# Side-chain replacements in a minibinder against a DUF4157 domain-containing protein

The target was a DUF4157 domain-containing protein from Fulvivirgaceae.

Target sequence: MIPFQIATNKKLFGQYDGFSFFVFIFYWKGCKQKDEIINHELIHFYQQLEMLFIFHWLLYLLFYGIARLKGKDHMTAYYTIPFEKEAYAFEKDMQYTMHRKFFAWLRFV

Starting minibinder: GAVEVIEEILEDVIEMQEELEEIFDDIFESLDSEAFQDFIAINPPPGNDYSEDGIKEYSKILRIPYKGMLFPFEIIKSFLRFLLSIAKALQ

This is the structural model for those sequences.
């Protein structure tokens, strides 16, 4: 399944090149390496799909909040989220989502 | 502390919802205007299907009531406000 790709005029939420929401992948039209950005968000799409979207979003915020409560700044908290660790680890592998195992993000907890 | 972190996250979620709503509002407005051709030139239909049927199907997908898609933000905000009330009580 390939989500709909929508170009945006501004970075997502002030700072990000991409964002995955249901069947949509949003990406900033000025981004470098569009194919890597799209693949990164495609990994998030499959993470969200296997968790019925809402459970992924709740757990994402939980991981982020715990890191922030431990005193990490925003970017450190962001990079330690297991979902982001998986996506960054495989964003350059354009065939990763073709053979990704369910709940692959658990390796990064 | 916990109150400040939860308040920041809640503010971020509110802003995310507002930005997504704006993006979908702009898309939805383009569907009823001559700007839609410019939109599909930048944002191709699935499989690059610029046939009349392909464009029609794409338009139908984009007309999905996106405000219903934003409802999970209400669930998330309610949960964060609940956590905030607990954190304030324990402060």
């Amino acid at each position: 399944m390939i989500p709909f790709q929508i170009a945006t005029n501004k970075k997502l939420f002030g700072q990000y090149d991409g964002f995955s929401f249901f069947v949509f992948i949003f990406y900033w039209k000025g981004c470098k390496q569009k194919d890597e950005i799209i693949n990164h968000e495609l990994i998030h799409f499959y993470q969200q799909l296997e968790m019925l979207f809402i459970f992924h979003w709740l757990l994402y915020l939980l991981f982020y909040g715990i890191a922030r409560l431990k005193g990490k700044d925003h970017m450190t908290a962001y990079y330690t989220i297991p979902f982001e660790k998986e996506a960054y680890a495989f964003e350059k592998d354009m065939q990763y989502t073709m053979h990704r195992k369910f709940f692959a993000w658990l390796r990064f907890v | 502390g916990a109150v400040e972190v939860i308040e920041e996250i809640l503010e971020d979620v509110i802003e995310m919802q507002e930005e997504l709503e704006e993006i979908f509002d702009d898309i939805f407005e383009s569907l009823d205007s001559e700007a839609f051709q410019d939109f599909i030139a930048i944002n191709p239909p699935p499989g690059n299907d610029y046939s009349e049927d392909g464009i029609k199907e794409y338009s139908k997908i984009l007309r999905i009531p996106y405000k219903g898609m934003l409802f999970p933000f209400e669930i998330i905000k309610s949960f964060l406000r609940f956590l905030l009330s607990i954190a304030k009580a324990l402060q």

All structures here are modelled, and each verdict on binding is a prediction drawn from them, not a measurement.

## 1. Phe24Leu

Replacing Phe24 in the binder's helix 1 with leucine made predicted binding stronger. The phenylalanine had rested against the target's Phe21, Phe24 and Phe26, and leucine kept all but Phe21. Binder Ile27 and Phe28 now reached target Ile6 and Phe24, respectively, and binder Phe39 met target Phe4, while the binder's loop residues Asn43 and Pro46 lost contacts. A smaller hydrophobic side chain may have let its neighbours settle closer. This design became the template, the running best on which further replacements were made.

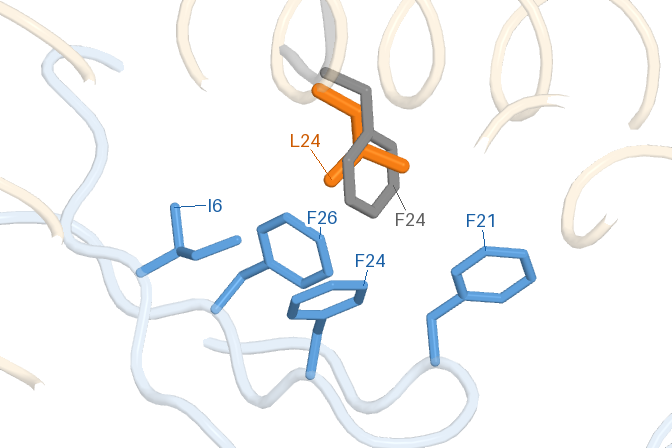
Phe24Leu, with the old side chain in gray, the new one in orange, and target Ile6, Phe21, Phe24 and Phe26 in blue. In every panel, a dashed line is a polar contact in that particular model; some don't hold up in repeat predictions, and the text doesn't count them.

## 2. Leu20Ser

With Leu20Ser, in helix 1, predicted binding stayed about the same. Leucine had sat among the target's Phe13, Phe19, Phe21 and Phe26, whereas the small, polar serine only grazed Phe13 and Phe19. Contacts along binder helix 3 shifted too, with Pro65 reaching target Phe24, but they do not clearly explain why so much lost packing was tolerated. The template kept leucine.

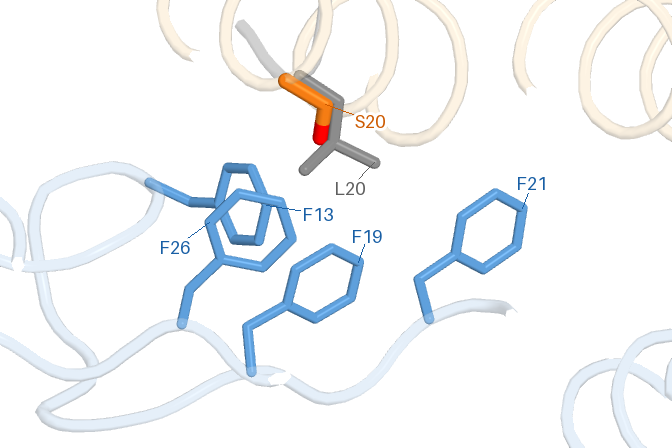
Leu20Ser beside target Phe13, Phe19, Phe21 and Phe26.

## 3. Ile27Ala

Trimming helix 1 by Ile27Ala made little difference to predicted binding and was not carried forward. Isoleucine had leaned on target Ile6, while alanine had no lasting contact. Binder Phe28 picked up Ile6, and binder Ile23 reached target Thr8, so the neighbours may have covered for the missing bulk.

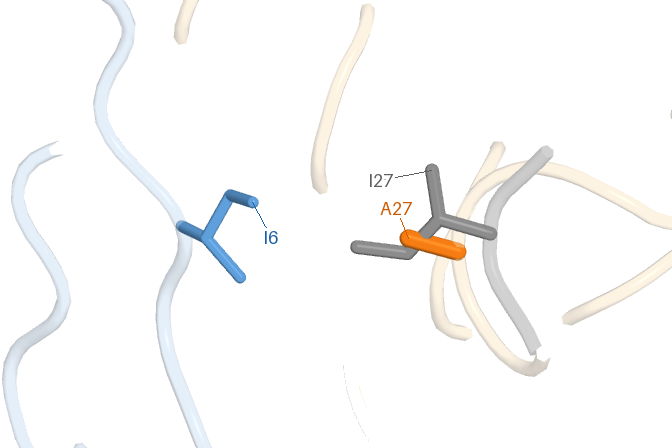
Ile27Ala next to target Ile6.

## 4. Met16Val

Predicted binding was essentially unchanged by Met16Val, and methionine stayed. Both side chains lay against the target's Phe13 and Phe19 from helix 1. The shorter, branched valine apparently offered these rings enough nonpolar surface without methionine's reach.

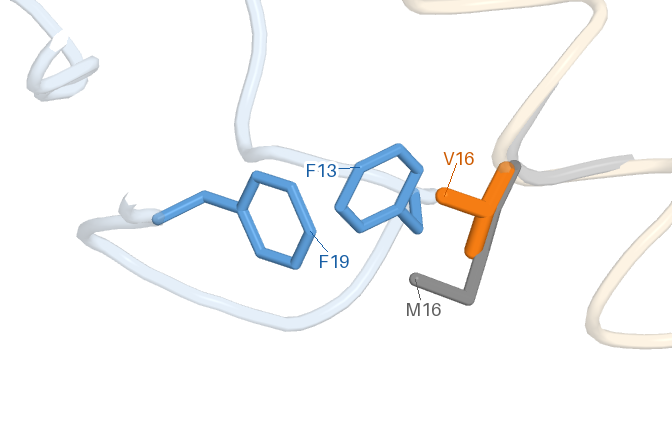
Met16Val with target Phe13 and Phe19.

## 5. Gly1Tyr

Gly1Tyr, at the binder's N-terminus, made predicted binding far weaker and was discarded. Glycine had only brushed target Leu69. Tyrosine packed against that leucine and formed a hydrogen bond to the backbone of target Arg68. These gains do not explain the outcome, a reminder that added contacts need not improve a design.

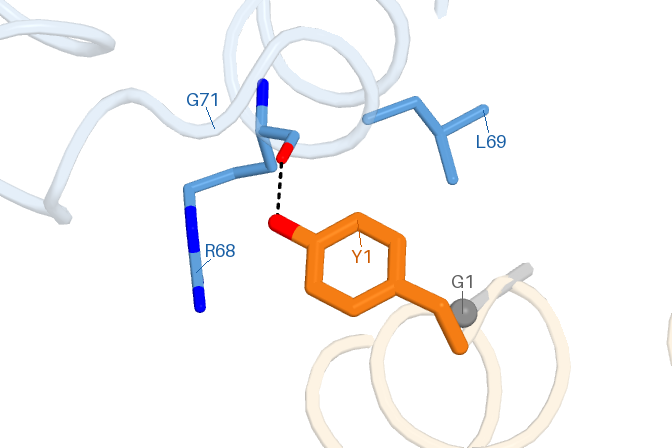
Gly1Tyr near target Arg68, Leu69 and Gly71.

## 6. Phe28Lys

Much weaker predicted binding followed Phe28Lys in helix 1. The binder's ring had lain against target Phe24, but lysine found no stable partner. Nearby, binder Leu20, Leu24 and Ile27 lost their hold on target Phe13, Phe24 and Ile6, respectively, although the binder's Asn43 and Pro46 recovered their original contacts. Exchanging a ring for a charged chain probably unsettled this hydrophobic patch. The template was left as it was.

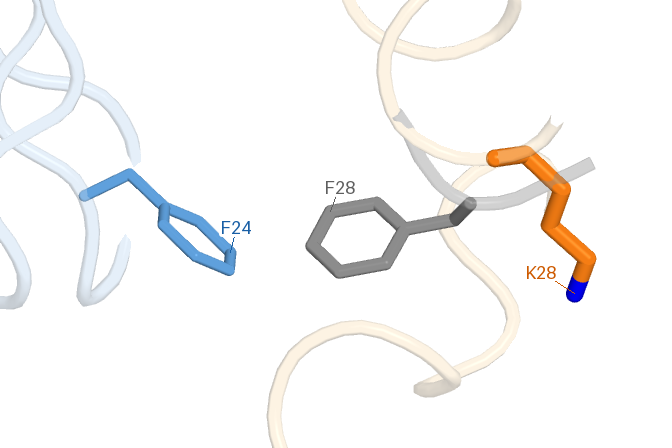
Phe28Lys alongside target Phe24.

## 7. Phe28Val

Phe28Val gave weaker predicted binding than the template, though the drop was smaller than with lysine. Valine also failed to hold target Phe24, but the surrounding contacts survived. Together, the two steps suggest that nonpolar character limited the damage, while the size or shape of the ring supplied something valine could not. Phenylalanine was retained.

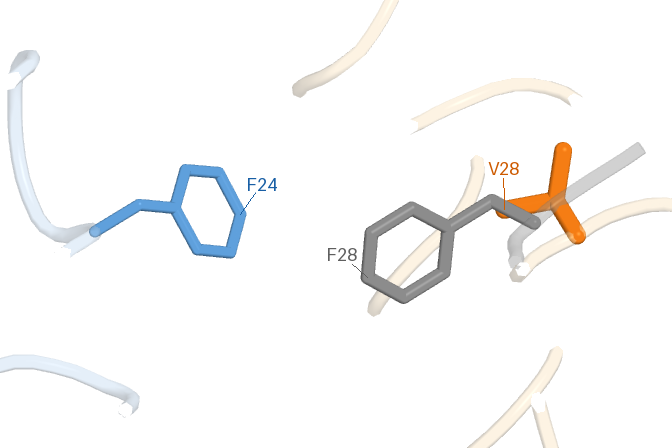
Phe28Val alongside target Phe24.

## 8. Phe39Ser

In helix 2, Phe39Ser left predicted binding far weaker and was rejected. Phenylalanine had spanned the target's strand residues Phe4, Ile6 and Phe24, none of which serine held. Binder Leu24 and Phe28 also came away from target Phe24, and binder Leu20 from target Phe13. The ring may therefore have both covered a hydrophobic surface and helped to position helix 1.

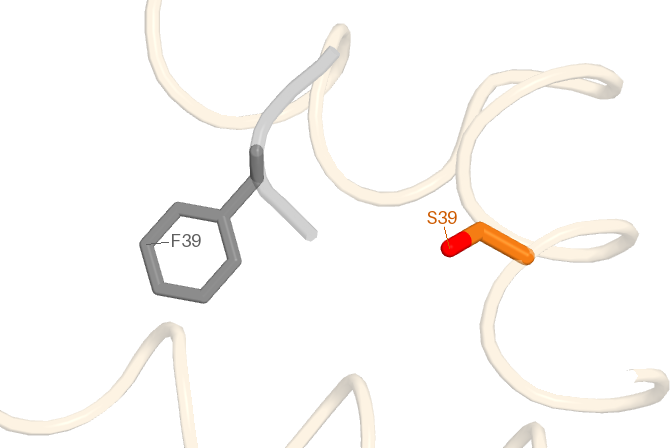
Phe39Ser, with the old binder laid onto the new pose and no target residue near enough to be drawn.

## 9. Leu20Met

Leu20Met produced no real change in predicted binding, so leucine remained. Methionine preserved the packing against target Phe13, Phe19 and Phe26 but let go of Phe21, and binder helix 3 traded some contacts for others. A flexible nonpolar chain suits aromatic surroundings, yet serine had fared similarly, so this position seemed undemanding.

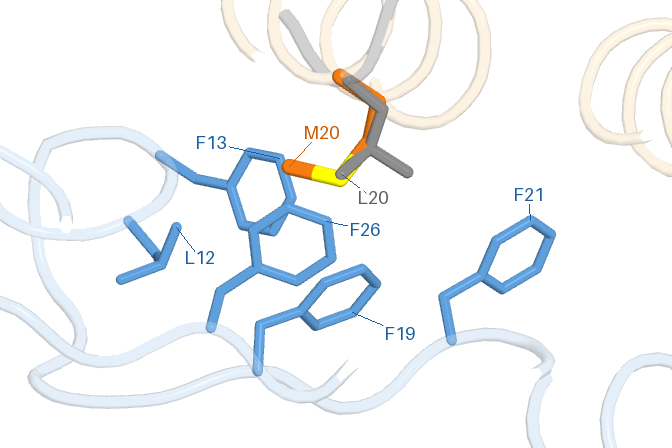
Leu20Met among target Leu12, Phe13, Phe19, Phe21 and Phe26.

## 10. Glu19Arg

Reversing a charge in helix 1 with Glu19Arg left predicted binding about level. Glutamate had packed against target Phe13 and hydrogen-bonded to its backbone; arginine kept only the packing. Neither that bond nor the negative charge appeared essential, although shifts along binder helix 3 could have masked a cost. The replacement was not adopted.

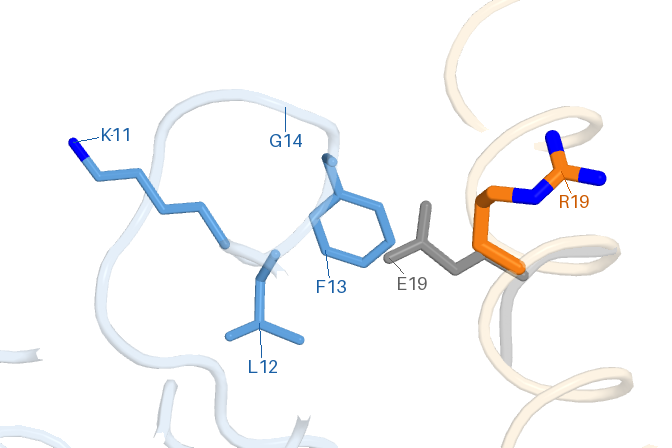
Glu19Arg by target Lys11, Leu12, Phe13 and Gly14.

## 11. Ile23Ala

After Ile23Ala, in helix 1, predicted binding was much as before, and the template kept isoleucine. Firm contact with target Phe26 dwindled to a light touch. Among other shifts, binder Phe28 left target Phe24 as binder Pro65 reached it, and binder Ile75 met target Ile54. Packing may have been redistributed rather than simply lost.

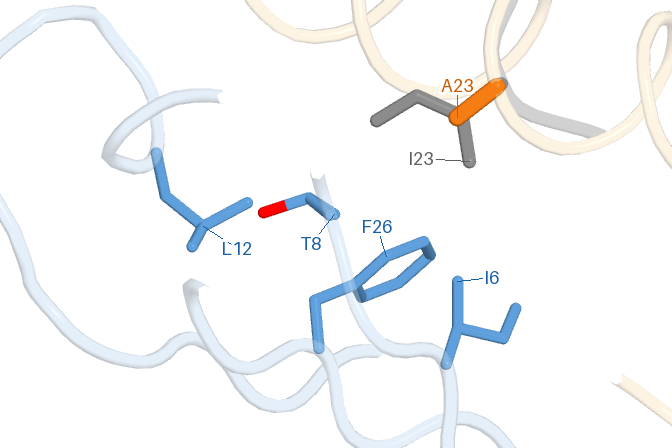
Ile23Ala with target Ile6, Thr8, Leu12 and Phe26.

## 12. Glu19Met

Glu19Met made predicted binding neither clearly stronger nor weaker and was set aside. Methionine gave up the hydrogen bond to the backbone of target Phe13 but lay against both Leu12 and Phe13 in that loop. Acidic, basic and nonpolar side chains had now performed alike, perhaps because each could rest its carbon chain on Phe13.

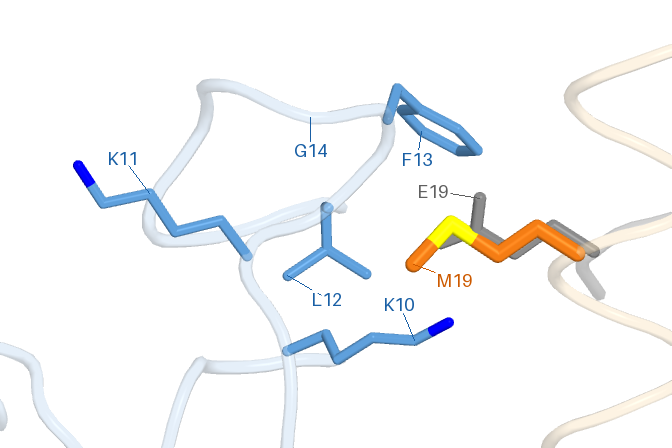
Glu19Met by target Lys10, Lys11, Leu12, Phe13 and Gly14.

## 13. Phe39Ala

Predicted binding became far weaker with Phe39Ala. Alanine lost the target's Phe4 and Phe24 and scarcely reached Ile6, and a contact gained between binder Tyr58 and target Phe4 did not make up for it. Since nonpolar alanine and polar serine both did badly, the missing ring was a likelier cause than serine's polarity. Phe39 stayed in the template.

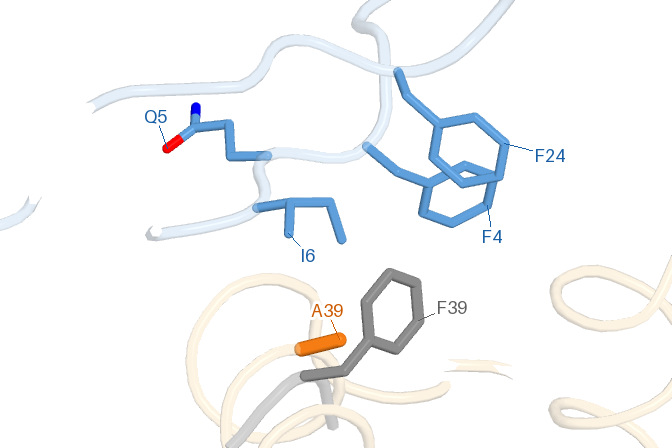
Phe39Ala facing target Phe4, Gln5, Ile6 and Phe24.

## 14. Val13Leu

Lengthening a helix 1 side chain by Val13Leu had no appreciable effect on predicted binding. Valine and leucine each only skimmed target Leu61, so the extra carbon seemingly buried little new surface. Valine was kept.

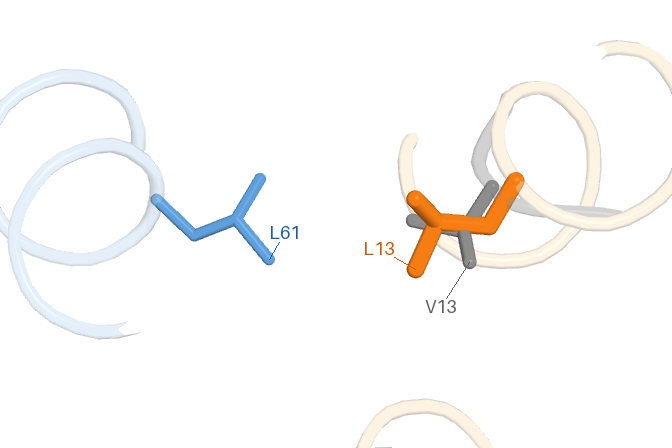
Val13Leu near target Leu61.

## 15. Met69Leu

Predicted binding held steady with Met69Leu in the binder's helix 3. Methionine had touched the target's Phe21, Phe22 and Phe24, and the shorter leucine retained Phe21 and Phe22. Hydrophobic cover of those rings was apparently sufficient, but with no gain the template did not change.

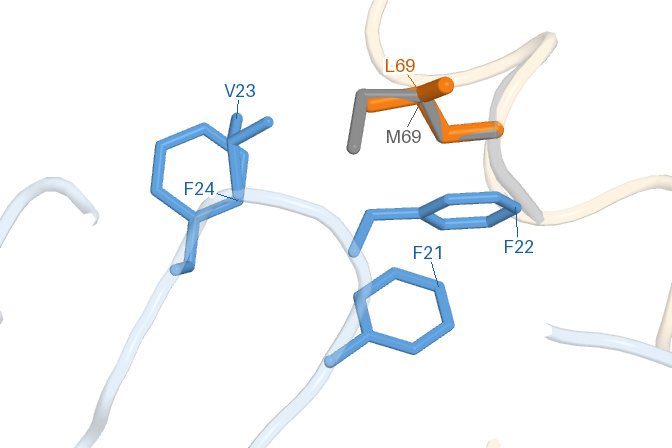
Met69Leu against target Phe21, Phe22, Val23 and Phe24.

## 16. Val5Glu

Val5Glu, early in helix 1, roughly matched the template in predicted binding and was not taken up. Glutamate maintained valine's packing against target Arg68 and Leu69 and added a salt bridge to Arg68. Such pairs often yield little because both charges must shed water, which may have been the case here.

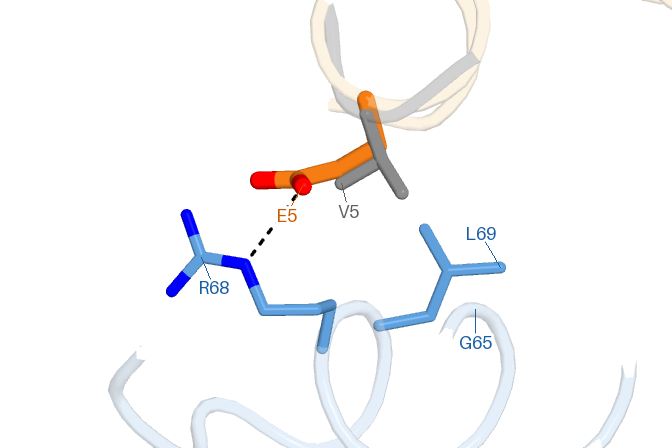
Val5Glu with target Gly65, Arg68 and Leu69.

## 17. Pro72His

With Pro72His, in helix 3, predicted binding was stronger, and this design became the template. Proline had contacted target Phe22 and Trp57; histidine kept Phe22, left Trp57 and reached Phe21 and Ile54. Its flat ring plausibly suited these aromatic and aliphatic neighbours. Removing proline also restores a backbone NH, which may have steadied the helix.

Elsewhere, binder Ile23, Leu24 and Pro65 gained target Thr8, Ile6 and Phe4, respectively, while binder Leu20, Phe28 and Met69 lost target Phe21, Phe24 and Phe22. The step could not separate the local effects from this wider adjustment.

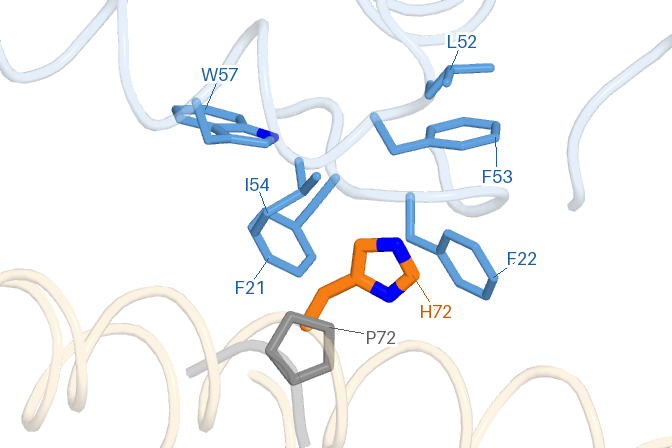
Pro72His among target Phe21, Phe22, Leu52, Phe53, Ile54 and Trp57.

## 18. Asp38Glu

Against the new template, Asp38Glu in helix 2 left predicted binding practically the same. Either acid formed a salt bridge with target Lys29, whose flexible side chain could presumably accommodate both lengths. Aspartate remained.

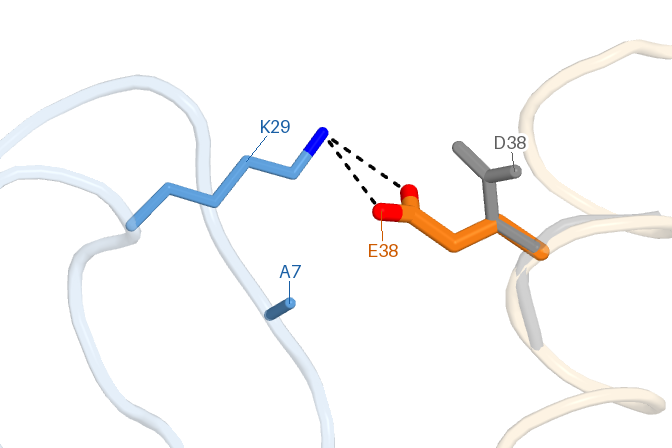
Asp38Glu near target Ala7 and Lys29.

## The best design and what the predictions favored

The best design carried Phe24Leu and Pro72His. Its predicted binding was far stronger than that of the starting design, and its interface was modelled with confidence.

Final sequence: GAVEVIEEILEDVIEMQEELEEILDDIFESLDSEAFQDFIAINPPPGNDYSEDGIKEYSKILRIPYKGMLFHFEIIKSFLRFLLSIAKALQ

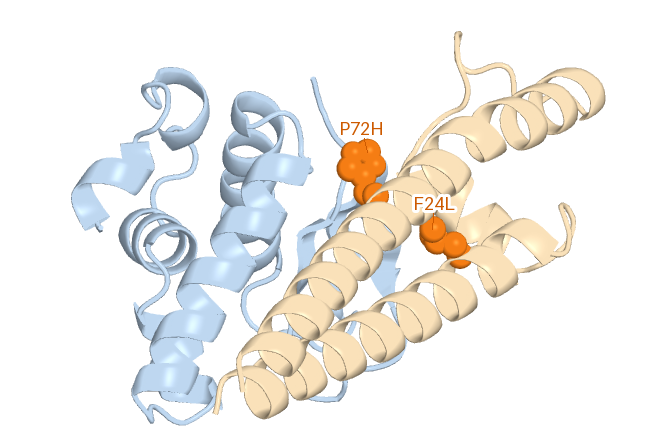
The whole final complex, with the target in pale blue, the binder in pale orange, and the changed side chains, Leu24 and His72, as orange spheres.

The predictions favored a broad hydrophobic face over the target's phenylalanine-rich strands, extending to the target's helical residues Ile54, Trp57, Leu58 and Leu61. On the binder, they favored a large aromatic side chain at position 39, over target Phe4 and Ile6, and another at 28. Binder Phe28 lost its contact with target Phe24 without harm in steps 11 and 17, so part of its value may lie in supporting the binder's own packing. Bulk was not always preferred: leucine beat phenylalanine at binder position 24, against target Phe24 and Phe26. At binder position 72, histidine beat proline beside target Phe21, Phe22 and Ile54.

Binder positions 5, 13, 16, 19, 20, 23, 27, 38 and 69 tolerated the single replacements tried, and an added salt bridge brought no predicted gain. The changes to avoid, according to the predictions, were small side chains at 39, lysine or valine at 28, and tyrosine in place of the N-terminal glycine.